Q: What is the target, and where does the binder sit?

A: It is an HxlR family transcriptional regulator from Halobacteria. The binder, a nanobody, sits on a mostly helical surface with aromatic, small and charged side chains. The structures and effects on binding are a prediction model's presumably reasonable guesses, not measurements.

Q: The target sequence is: MNRSDETESPQTPEQSTAAPPDLDSHAVVEAHLDLLDDVPHIDETPEELHTTVCELLDLVTNAHAMAILYFLFCERRPVRFNELEDATGATPKVLSERLTELTDAELVSRHSYDEIPPHVEYEPTQKAKELDPAFQFLYAWAARYDLD

The starting nanobody is: EVQLVESGGGLVQPGGSLRLSCAASGFKFSNFELYWVRQAPGKGLEWVATIPPFLNVTYYVDSVKGRFTISRDNAKKSLYLQMNSLRAEDTAVYYCARAKLPFHGDYRSVENFAYRGQGTLVTVSS

Predicted starting complex, target first:
Amino acid sequence: MNRSDETESPQTPEQSTAAPPDLDSHAVVEAHLDLLDDVPHIDETPEELHTTVCELLDLVTNAHAMAILYFLFCERRPVRFNELEDATGATPKVLSERLTELTDAELVSRHSYDEIPPHVEYEPTQKAKELDPAFQFLYAWAARYDLD
Amino acid sequence: EVQLVESGGGLVQPGGSLRLSCAASGFKFSNFELYWVRQAPGKGLEWVATIPPFLNVTYYVDSVKGRFTISRDNAKKSLYLQMNSLRAEDTAVYYCARAKLPFHGDYRSVENFAYRGQGTLVTVSS
């Protein structure tokens, strides 16, 4: 979230000529929250919030988890298991495990239809959609900096 | 520095075909979502096609679906647009493009076209 611009990470030579502007992370986060219809009241301790953030990070860094979420955002419609398999390249076993984890965390909705033959479709939840700006900031940061 | 150089444009009759190429350098090509966009005379930029880096899918504006195919060769750092069944309305300057971000869930946004080349002109006329 809020970070120091004095990281020791390697930079390209063209990025060394000027100090970065001061970023008011509070103002950025407040602007994002103002876009939400209803900001929930959080009555948790800082330790409980930290635990939730760590659990989220563990979940989305598992193989194919981020690819699944981004494909669902791109499609903007419910999709079937084989569409996810084709798009991500995940094996059926890994894909099934990731979808169960994402569904249990309520980042993905699983819909089972009573049809003949029956079918199952997946789509992202509002909970997952609210995380997209945070992921975009992480990718934007990674485009400027390198950790190796 | 990021460089994108388009080629393969030209004059073609309606119903004809062209293959556009884009040579890329100065960035980790395989990690980026890439786009074709076009600008018809007197008009703004129009998104044409997207190829994500981490997915096995491609996306097209409705007016070109079934006629155009976007592809990439990561080893050659090259992006392609195969254009078949060309129509007069396809006349435009075509640009290959890259966003500031490696990929984005809204693959149609004009904000994704931060880096683009000088373009290659496609004219569809008898």

Numbering runs sequentially along each chain, without an antibody scheme. What does the nanobody mutation Y107K do to affinity?

A: Predicted affinity holds steady. Tyr107 in CDR3 rests against target Cys74. Lysine keeps that contact and adds a hydrogen bond to target Tyr70, with no evident benefit. The parent sequence, meaning the best design so far, stays unchanged.

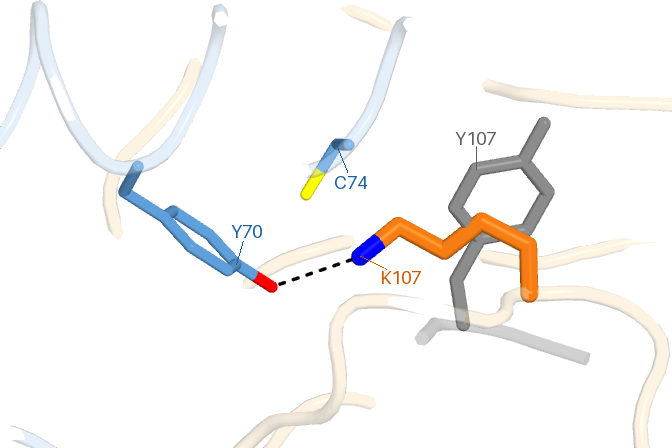
Y107K near target Tyr70 and Cys74, with the old side chain gray, the new one orange and target residues blue. Throughout, dashed lines are the polar contacts of just the one model drawn; only those that persist from model to model count as bonds in the text.

Q: Does L55I make the binder stick better?

A: No, modelled binding stays roughly level. Leu55 in CDR2 lies against target Ala67, Phe71 and Ala87, and isoleucine also reaches Tyr70. Binder Glu33 gains contact with that tyrosine, while binder Asn56 loses its hydrogen bond to the target's Asp86 backbone. Either aliphatic side chain seems to suit this nonpolar patch.

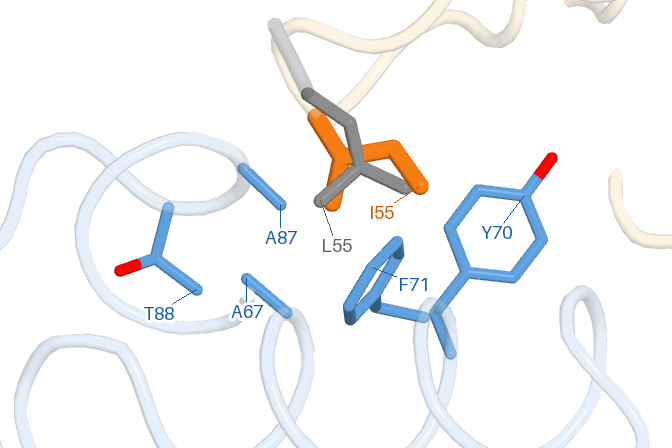
L55I among target Ala67, Tyr70, Phe71 and Ala87.

Q: Should Y59T be considered a gain-of-binding variant?

A: No, it is predicted to lose a great deal of binding. Tyr59 in CDR2 contacts target Cys74 and Glu75 and hydrogen-bonds to the glutamate. Threonine is probably too short to do the same, though the variant yields no reliable complex to inspect.

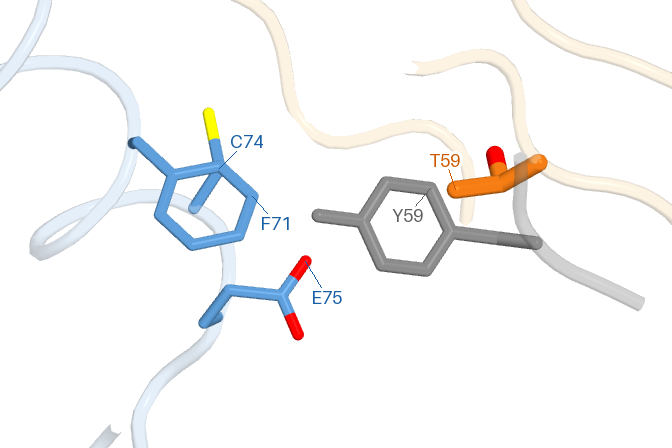
Y59T beside target Phe71, Cys74 and Glu75.

Q: After L55I and L101Y together, does the nanobody bind more or less avidly?

A: Apparently neither; computed binding looks unchanged. Ile55 again adds target Tyr70, and binder Asn56 again loses its bond to target Asp86. In CDR3, Leu101 touches target Gln136, whereas Tyr101 meets target Ala140 and hydrogen-bonds to the target's Leu23 backbone. Binder Phe103 also gains target Met66 and Phe135, so added contacts need not improve a design.

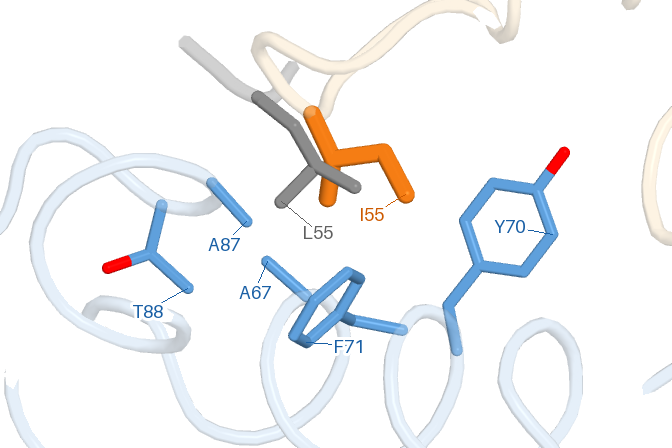
L55I with target Ala67, Tyr70, Phe71 and Ala87.

Q: Does the variant with H104F and Y107D bind more tightly or more loosely than the parent sequence?

A: Neither; it is expected to bind about as well. His104 in CDR3 only grazes target Cys74 and Gln136. Phenylalanine nestles among target Met66, Tyr70, Phe73 and Phe135, and its backbone hydrogen-bonds to Gln136. Meanwhile the binder shifts, and its Asp107 leaves target Cys74 for Ser4. The two effects may cancel, but this variant cannot separate them.

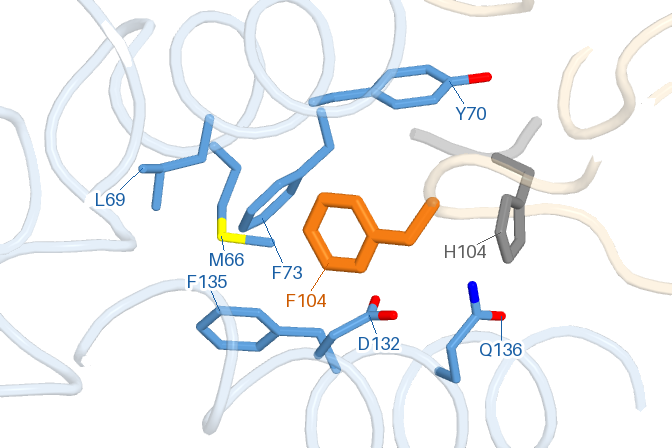
H104F among target Met66, Tyr70, Phe73, Phe135 and Gln136.

Q: Describe how the V57Y variant binds compared with the parent sequence.

A: It binds far more weakly in the prediction. Val57 in CDR2 fits against target Phe71 and Ala87. With tyrosine the binder cannot be placed with confidence, which suggests there is too little room for the ring.

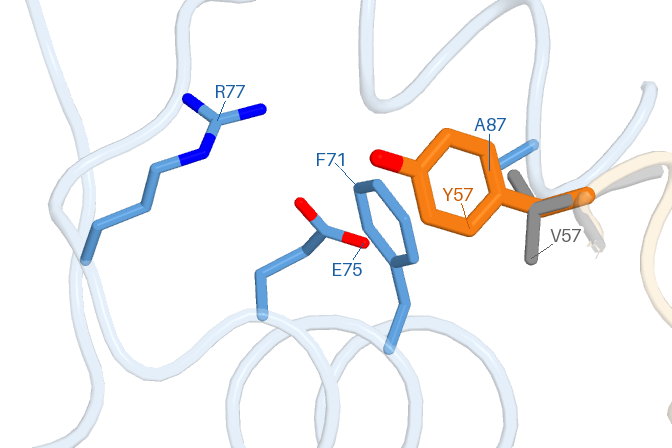
V57Y laid onto the parent's pose, near target Phe71, Glu75, Arg77 and Ala87.

Q: What does P102L do to affinity?

A: Nothing meaningful, by the prediction. Proline and leucine at this CDR3 position both lean on target Tyr139, and binder Glu33 picks up target Tyr70. A nonpolar surface seems to be enough here, without proline's rigidity.

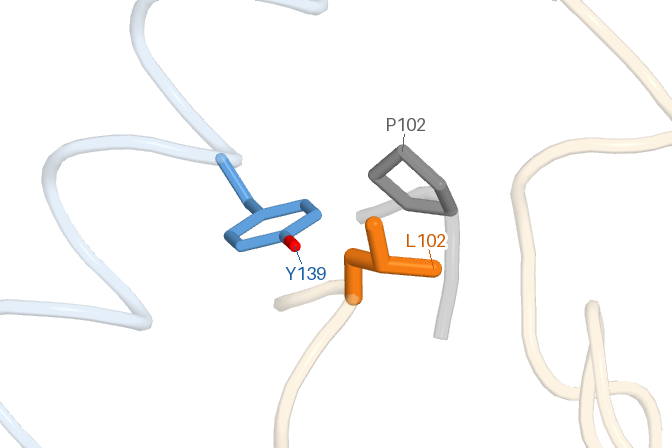
P102L beside target Tyr139.

Q: Do N56M and Y107A make the binder stick better?

A: No, predicted binding stays about where it was. Met56 in CDR2 lacks asparagine's hydrogen bond to the target's Asp86 backbone, but keeps both the packing and the backbone-to-backbone bond with target Ala87. Binder Ala107 still touches target Cys74, whose backbone now accepts a hydrogen bond from binder Arg108. The ring at binder position 107 looks dispensable.

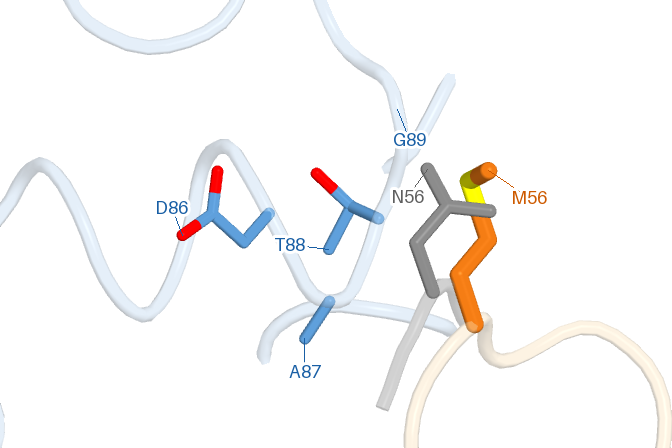
N56M near target Asp86, Ala87, Thr88 and Gly89.

Q: Is Y59F a gain-of-binding variant?

A: No, it shows a large computed loss, and no dependable pose emerges. Phenylalanine keeps the ring that binder Tyr59 lays against target Cys74 and Glu75, and lacks only the hydroxyl. That points to the hydrogen bond with Glu75 as a key interaction.

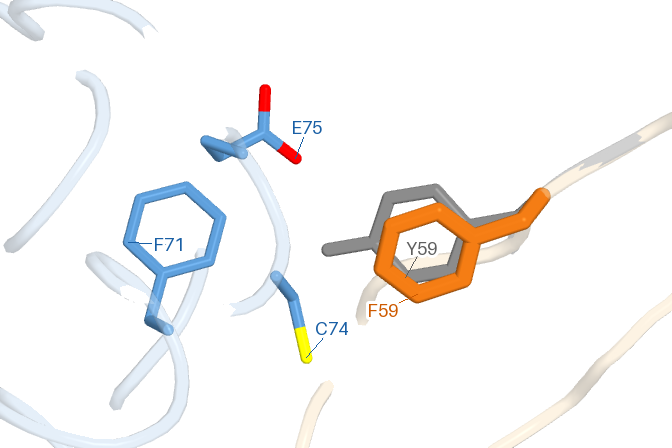
Y59F laid onto the parent's pose, beside target Phe71, Cys74 and Glu75.

Q: After K100L, does the nanobody bind more or less avidly?

A: More avidly, the model suggests, and this variant becomes the parent sequence. Lys100 in CDR3 has no consistent target contact, and leucine only brushes target Leu23. The binder repositions, so removing the charge may change how the loop settles, but so faint a contact explains little.

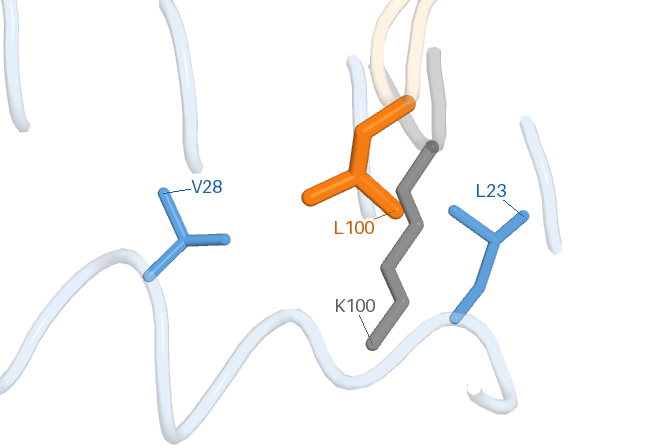
K100L near target Leu23 and Val28, with the old binder laid onto the new pose.

Q: With N31L and Y107P added, is binding tighter or looser than in that parent?

A: It is predicted to be tighter, and both mutations carry forward. Asn31 in CDR1 has no stable partner on the target, whereas leucine meets target Ala143, a good nonpolar match. Binder Pro107 keeps the contact with target Cys74 and may stiffen CDR3. As the pose shifts, binder Arg108 gains a hydrogen bond to the Cys74 backbone, and binder Asp106 loses its salt bridge with target Arg76. Neither mutation can take the credit alone.

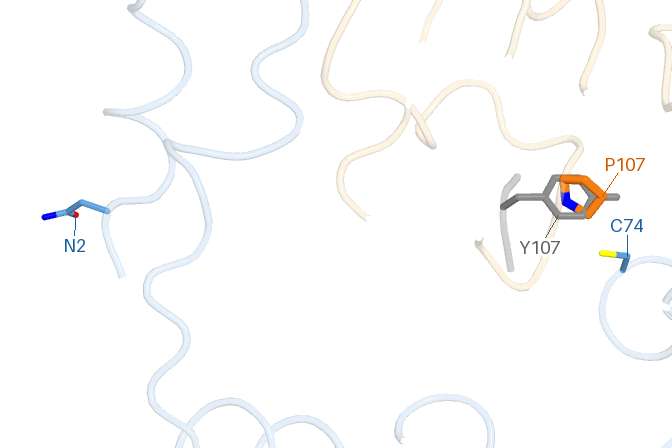
Y107P with target Asn2 and Cys74.

Q: How does the P53A variant bind compared with the parent sequence?

A: Far more weakly, as modelled. Pro53 in CDR2 presses on target Tyr70, and alanine makes no lasting contact. Binder Pro52 also loses that tyrosine, and binder Asn56 loses its bond to target Asp86. Pro53 probably both covers the aromatic ring and shapes the loop for its neighbours.

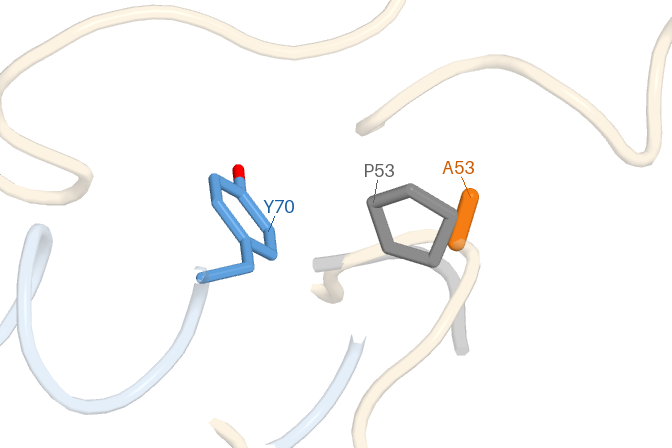
P53A beside target Tyr70.

Q: What does L31I do to affinity?

A: Expected affinity holds steady, so the binder keeps Leu31. Both isomers contact target Ala143, which seems indifferent to where the side chain branches.

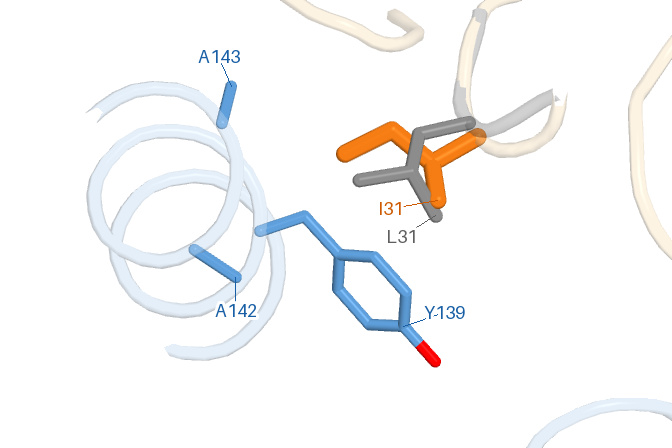
L31I near target Tyr139, Ala142 and Ala143.

Q: Does F113I make the binder stick better?

A: Yes, it improves predicted binding and joins the parent sequence. Neither side chain at this CDR3 position steadily touches the target. Binder His104 gains contact with target Gln136 as binder Phe103 stops packing there, and the backbone of binder Gly105 loses a hydrogen bond to target Arg76. These changes do not clearly explain the gain, which may come indirectly through loop shape.

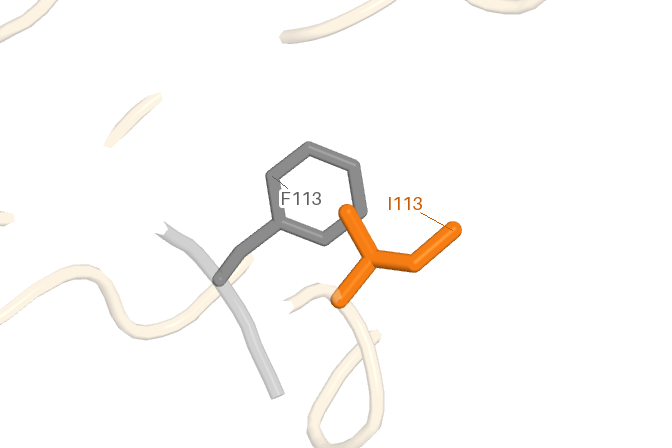
F113I with the old binder laid onto the new pose and no target residue close enough to draw.

Q: Should N56S with Y59W be considered a gain-of-binding variant?

A: No, it loses binding in the model. Binder Ser56 keeps the backbone bond to target Ala87 but loses the packing there and the bond to target Asp86. Binder Trp59 still hydrogen-bonds to target Glu75, but rests on Cys74 instead of the glutamate. The pose moves, bringing binder Lys28 against target Ala142 and binder Phe54 against target Tyr70, and restoring binder Gly105's bond to target Arg76. Either mutation could be responsible. Tryptophan's hydrogen bond may be why the loss is milder than with threonine or phenylalanine.

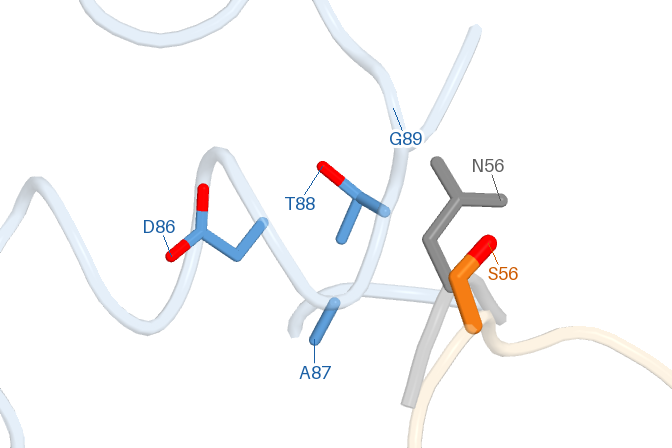
N56S near target Asp86, Ala87, Thr88 and Gly89.

Q: Which design is best overall?

A: The one carrying N31L, K100L, Y107P and F113I. It is predicted to bind far better than the start, through a confidently modelled interface.

Its sequence is: EVQLVESGGGLVQPGGSLRLSCAASGFKFSLFELYWVRQAPGKGLEWVATIPPFLNVTYYVDSVKGRFTISRDNAKKSLYLQMNSLRAEDTAVYYCARALLPFHGDPRSVENIAYRGQGTLVTVSS

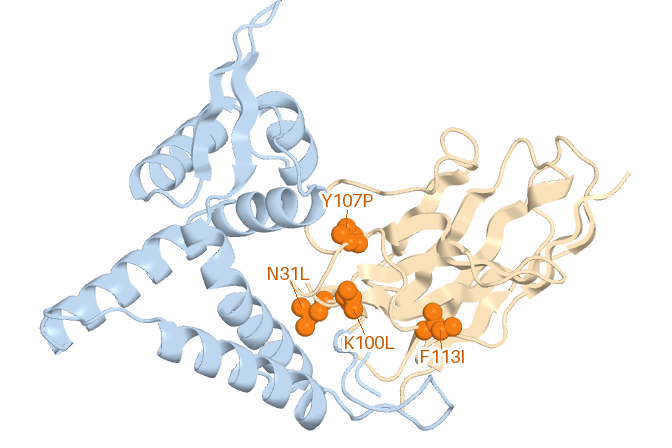
The whole final complex, with the target pale blue, the binder pale orange and side chains that differ from the start as orange spheres.

Q: What does this target want from a binder?

A: In CDR2, the predictions favor proline at 53 against target Tyr70, a compact valine at 57 against target Phe71 and Ala87, and tyrosine at 59 donating a hydrogen bond to target Glu75. Leucine or isoleucine serves at binder positions 55 and 31.

In the final CDR3, Phe103 lies among target Met66, Leu69, Tyr70, Phe73, Phe135 and Tyr139, though no variant tests it. Binder positions 102 and 107 tolerate change, while Leu100 and Ile113 are favored despite little or no direct contact.

The predictions argue against trimming binder Pro53 to alanine, putting a bulky ring at 57, or removing the hydrogen-bond donor at 59.